# Designing a minibinder for a transcobalamin-like domain

How does a small helical protein cover a surface that mixes greasy side chains with charged groups and exposed backbone? Burying hydrocarbon is generally favorable, but polar groups that lose their water need new partners. This is the problem posed by our target, the Transcobalamin-like C-terminal domain-containing protein of *Paramuricea clavata*.

Target sequence, possibly a single domain: MVAVSTISVSVELVFANYTNANFIPAMTLSVSEGTKAFEILEMASQQNPCYRFQFQTFSIGRFITRICCLEQDPSADFYWLLYKNGQLSHLGVDVLTPANGDTITFKYQNV

Starting binder, 83 residues: SVEELIAKMEPVLDEMGDDPIPPEDEELFLEFIKILIKLLRVADAMEKGEEPSISPEELRELIKEGEKVRKMMKERIEEKRRQ

All structures and binding outcomes here come from computation, and none has been measured.

Initially, the binder's first helix meets target S59, I60 and H90, and the following loop runs along target Q87, L88 and H90. Its second helix crosses target L88, V111, Y79, D77, F63 and F58. Each round makes one or two swaps in the best design so far, the incumbent.

## Round 1: I21G

Put simply, I21G is predicted to make this binder stick less tightly. In the binder's loop, I21 rests against target L88 and H90 and shares a backbone hydrogen bond with L88. Glycine keeps no steady contact. Binder G17 also loses its bond to target H90, although D18 gains contact with target L91. The side chain probably both fills space and steadies the loop.

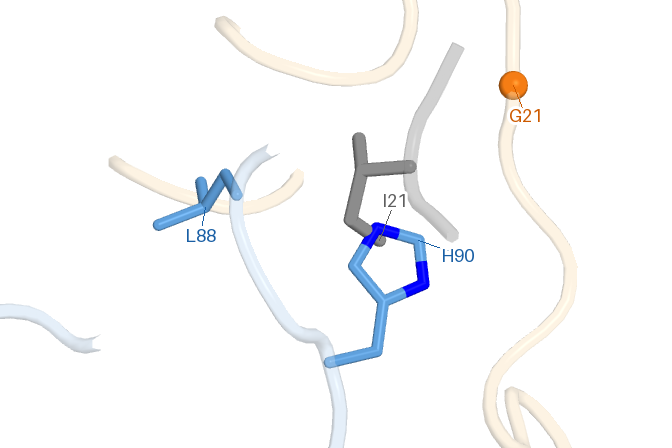
I21G beside target L88 and H90, with the old side chain gray, the new residue orange and target residues blue. The close-ups each come from a single predicted structure, whose polar contacts are dashed; some don't hold up in repeat predictions, and the text doesn't count them.

## Round 2: G17L and K38L

The computed outcome of G17L with K38L is a strongly destabilized complex. Beforehand, the backbone of loop residue G17 bonds to target H90, and K38 in helix 2 forms a salt bridge with target D77. The variant cannot be placed reliably. Losing either glycine's flexibility or the charge pair could be responsible.

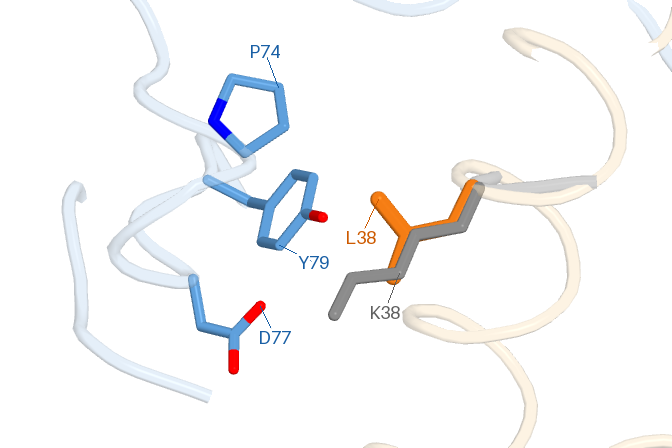
K38L, laid onto the earlier design's pose, near target P74, D77 and Y79.

## Round 3: D19Q and L40P

From what the model says, D19Q with L40P likely diminishes binding greatly. Loop residue D19 only grazes target H90, whereas L40 lies against target F58 and I60. No convincing arrangement emerges afterward. Proline, which cannot donate a backbone hydrogen bond, may disrupt helix 2, though its effect is not isolated.

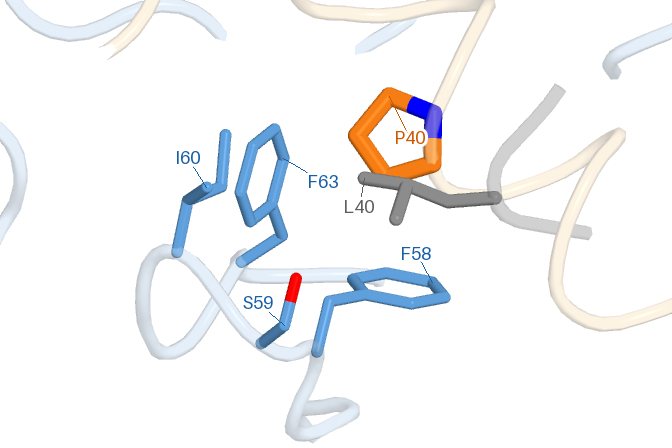
L40P with target F58, S59, I60 and F63.

## Round 4: L13F and P20F

The binder bearing L13F and P20F underperforms the incumbent in the prediction. In helix 1, F13 meets target I60 as leucine did. In the loop, F20 keeps target Q87 and adds K84, while binder D18 gains a backbone bond to target H90. These added contacts do not explain the decline.

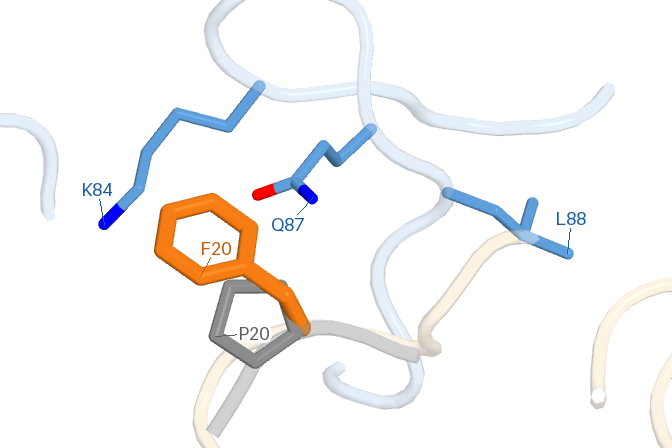
P20F with target K84, Q87 and L88.

## Round 5: K38R and L40M

Introduce K38R and L40M, and what you get is a steep decline in predicted binding. Arginine retains the charge that pairs with target D77, and methionine retains the greasiness that suits target F58 and I60, yet the binder's placement becomes uncertain. Shape may matter at one or both positions.

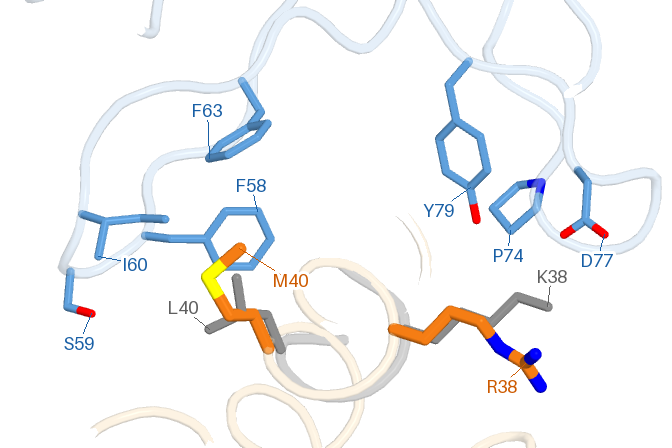
L40M and K38R with target F58, I60, F63, D77 and Y79.

## Round 6: L30W

Carrying L30W, the modelled complex appears far less stable than the incumbent's. L30 in helix 2 sits against target L88 and V111, and with tryptophan there is no dependable fit. The swap comes alone, which suggests that this spot lacks room for a large ring system.

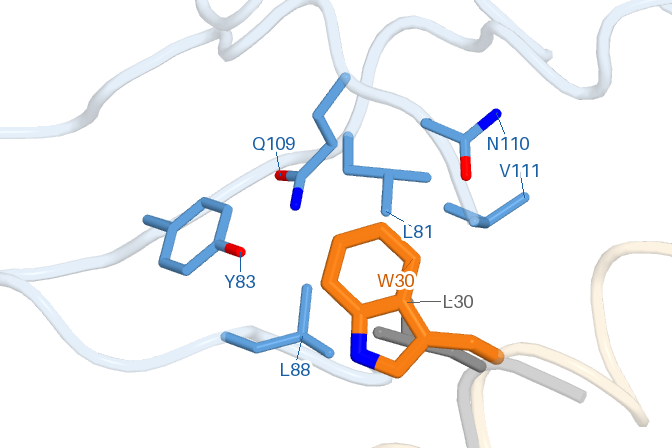
L30W with target L81, Y83, L88 and V111.

## Round 7: E26I

Put simply, E26I is expected to loosen the binder's grip. E26 in helix 2 leans on target L88, which isoleucine hardly reaches. A hydrophobic neighbor does not guarantee that a hydrophobic swap helps, and glutamate's reach or polar tip may suit this position better.

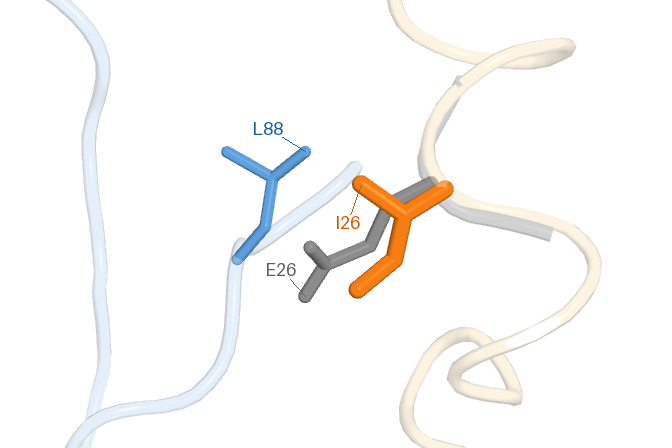
E26I beside target L88.

## Round 8: E10K

The predicted outcome of E10K is a more stable complex. In helix 1, E10 hydrogen-bonds to target S59 and touches I60. Lysine keeps only the I60 contact. Elsewhere, binder L40 gains target F63, while K34 loses target Y79. The reversed charge or a small shift in seating may outweigh the lost bond. E10K carries forward into the new incumbent.

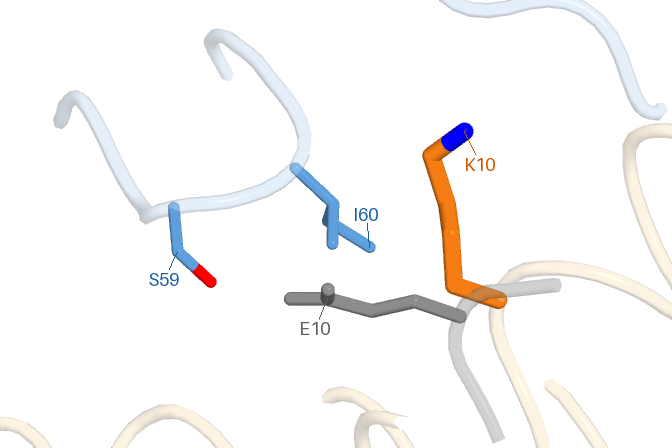
E10K with target S59 and I60.

## Round 9: L30W and I33V

According to the model, L30W with I33V likely weakens binding severely. L30 contacts target L88 and V111, while I33, a turn along the helix, has no steady partner in this incumbent. The variant finds no clear seat. Tryptophan did the same alone, so we learn little about valine.

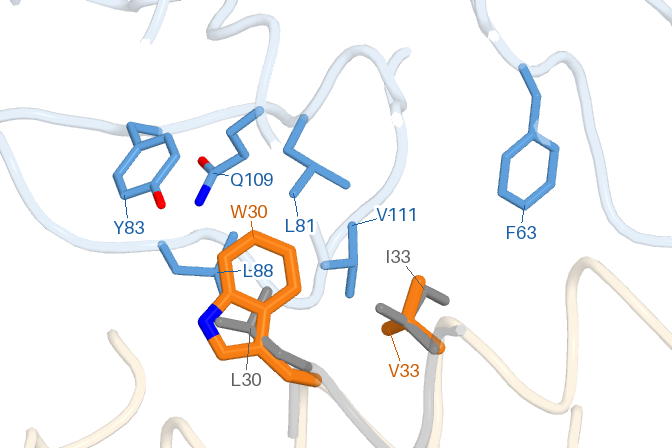
L30W and I33V with target F63, L81, L88 and V111.

## Round 10: L40Y and R41K

The binder bearing L40Y and R41K is predicted to fall far short of the incumbent. L40 nestles among target F58, I60 and F63, with R41 against target P74. After the swaps, the docking is unresolved. Tyrosine may crowd the hydrophobic cluster, but lysine could contribute too.

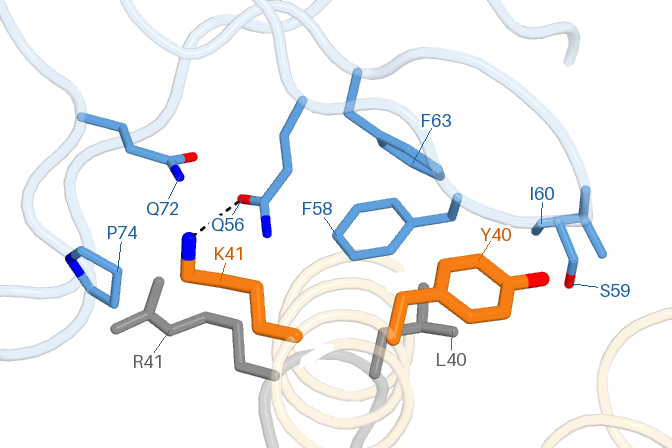
L40Y and R41K with target F58, I60, F63 and P74.

## Round 11: K10Y and P20N

Introduce K10Y and P20N, and computed binding declines. Y10 preserves the contact with target I60. N20 keeps target Q87, reaches K84 and hydrogen-bonds to its backbone. The contacts offer no clear cause, though losing lysine's charge or proline's rigidity might cost more than the new bond returns.

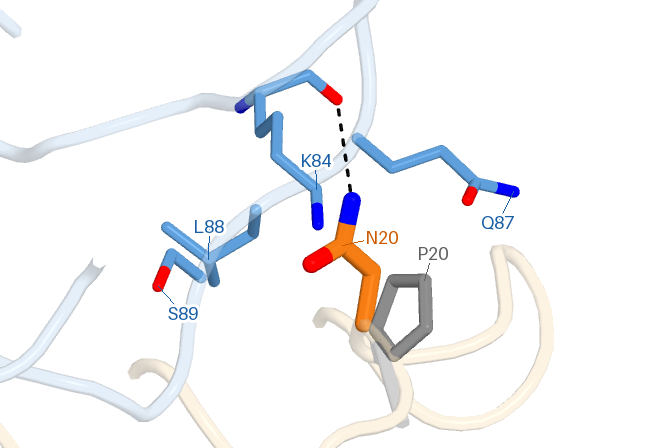
P20N with target K84, Q87, L88 and S89.

## Round 12: D18S and I33V

With D18S and I33V, the predicted complex looks less stable than the incumbent's. Loop residue D18 brushes target H90 and L91, while serine brushes only H90. V33 lightly touches target L81, where isoleucine had no steady contact. Such faint changes leave the result unexplained.

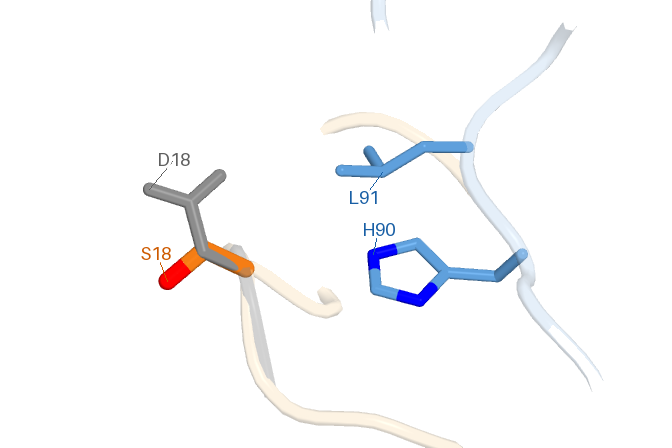
D18S with target H90 and L91.

## Round 13: E26F

Put simply, E26F makes the binder stick much less tightly in the model. Glutamate lies against target L88, but the phenylalanine variant has no trustworthy bound position. As with isoleucine, added hydrocarbon seems a poor substitute for the flexible, acidic side chain.

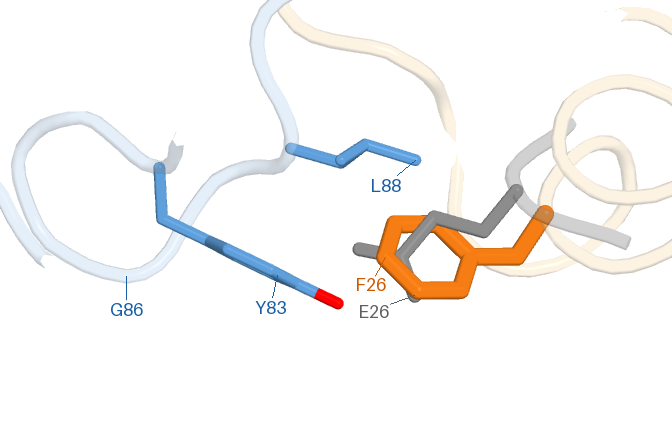
E26F with target Y83, G86 and L88.

## Round 14: L13R and L40Y

The modelled outcome of L13R with L40Y is a large loss of stability. L13 now only skims target H90, while L40 engages target F58, I60 and F63. The variant cannot be positioned with confidence. Both pairs containing L40Y fare badly, which casts suspicion on tyrosine without isolating it.

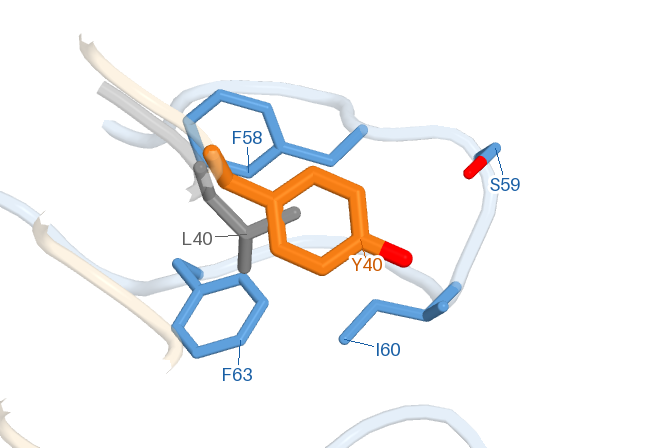
L40Y with target F58, S59, I60 and F63.

## Round 15: E26K

From what the model says, E26K likely diminishes binding sharply. Glutamate's contact with target L88 gives way to glancing touches on Y83 and L88, and binder I21 loses its backbone bond to L88. Lysine is long and flexible too, so the three swaps at this position together suggest that the carboxylate matters.

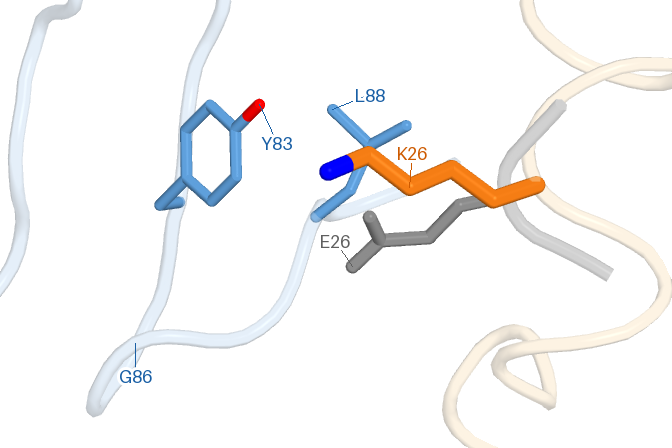
E26K with target Y83, G86 and L88.

## Round 16: I21V and L30A

The binder bearing I21V and L30A far outperforms the incumbent in predicted binding. V21 keeps the backbone bond and packing with target L88 but lets go of H90. Where L30 pressed on target L88 and V111, alanine just grazes them and L81. Binder K34 regains target Y79.

Smaller side chains may let the binder settle more comfortably, which fits the poor showing of L30W, though neither swap is tested alone. Both join E10K in the incumbent.

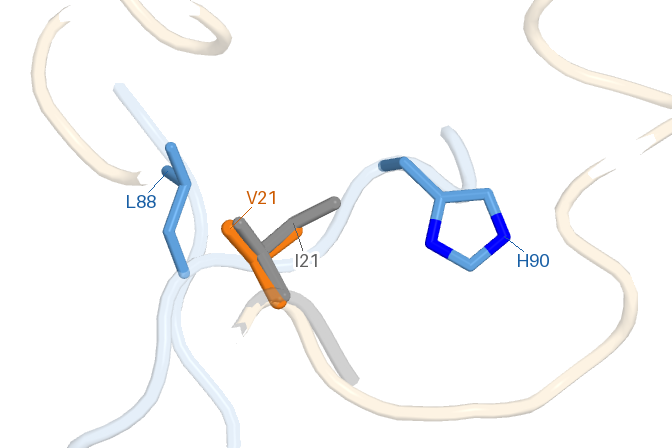
I21V with target L88 and H90.

## Round 17: K10L and I33A

Introduce K10L and I33A, and you get a large drop in expected binding. K10 rests on target I60, and I33 now lightly touches target L81, L88 and S89. The variant yields no reliable complex. Removing the charge at 10, leaving a gap at 33, or both could account for this.

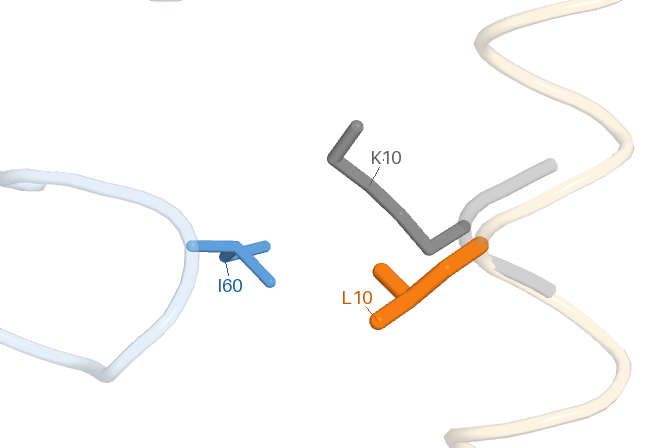
K10L beside target I60.

## Round 18: L13I and R41K

Carrying L13I and R41K, the computed complex appears less stable than the incumbent's. I13 makes fuller contact with target H90 than leucine did, while position 41 trades target P74 for F58. Arginine's contact may be the more useful one, but the two effects cannot be separated.

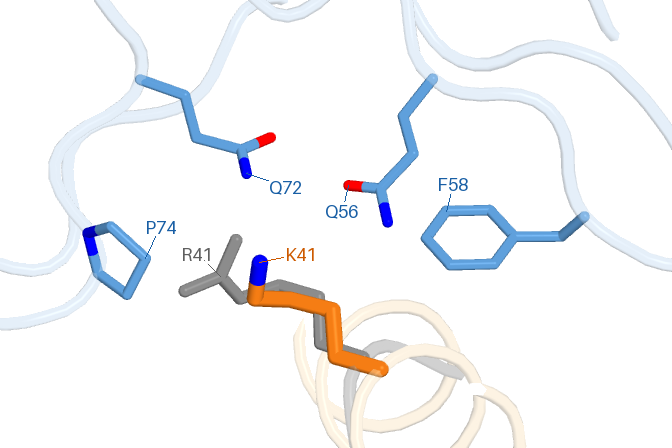
R41K with target Q56, F58, Q72 and P74.

## Round 19: F29M and I33L

Put simply, F29M and I33L are predicted to make the binder stick more tightly. In helix 2, F29 scarcely reaches target L88, whereas methionine lies against both L88 and H90. L33 turns a glancing touch on target L81 into firm contact. Binder V21 regains target H90, and E26 now hydrogen-bonds to the backbone of target L88.

Backbone bonds from binder D19 to target H90 and from V21 to target L88 disappear, so better side-chain fit plausibly compensates. Both swaps are kept.

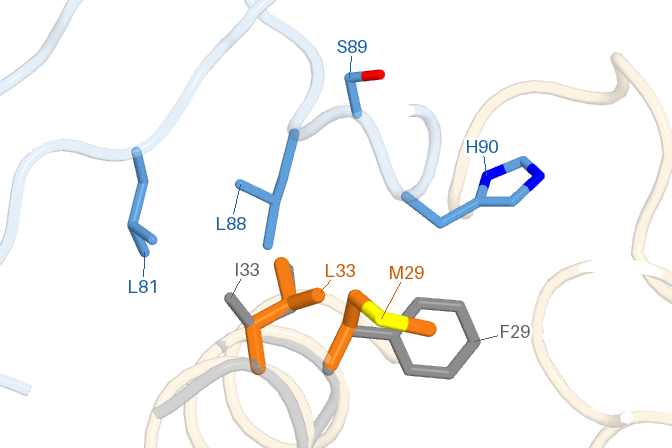
I33L and F29M with target L81, L88, S89 and H90.

## The resulting design

The best design overall carries E10K, I21V, F29M, L30A and I33L. It is predicted to bind far better than the start, with a confidently modelled interface.

Final sequence: SVEELIAKMKPVLDEMGDDPVPPEDEELMAEFLKILIKLLRVADAMEKGEEPSISPEELRELIKEGEKVRKMMKERIEEKRRQ

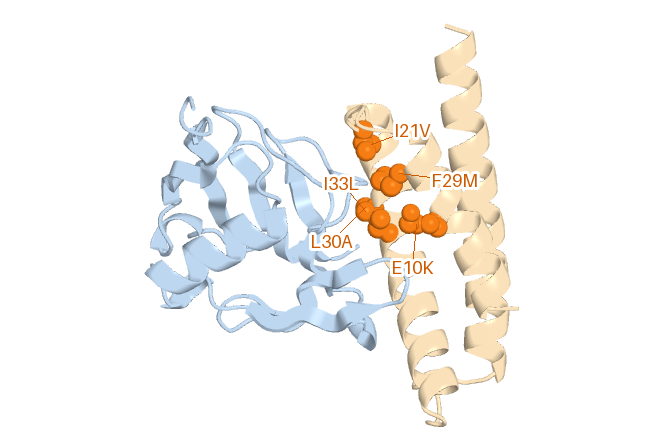
The whole final complex, with the target pale blue, the binder pale orange and side chains that differ from the start as orange spheres.

## What this target wants

The predictions favor aliphatic side chains over the target's F58, I60, F63 and Y79, supplied by binder L36, I37 and L40. Around them, binder K34 and K38 pair with target D77, R41 meets target P74, and D44 hydrogen-bonds to target Q56. Every variant altering 38, 40 or 41 loses ground, though always with two swaps at once. At binder position 10, beside target I60, lysine is preferred to glutamate.

Near target L81, L88 and H90, the predictions favor fit over bulk: valine at binder position 21 together with alanine at 30, and methionine at 29 together with leucine at 33. They also favor keeping glutamate at 26, whose bond to the target backbone in the final model may help explain its value. The binder's loop retains G17 against target H90 and P20 against target Q87.

The clearest things to avoid, each tested alone, are glycine at 21, tryptophan at 30, and isoleucine, phenylalanine or lysine at 26. Proline, methionine and tyrosine at 40 are also suspect. On this surface, an extra contact or hydrogen bond does not by itself promise better predicted binding.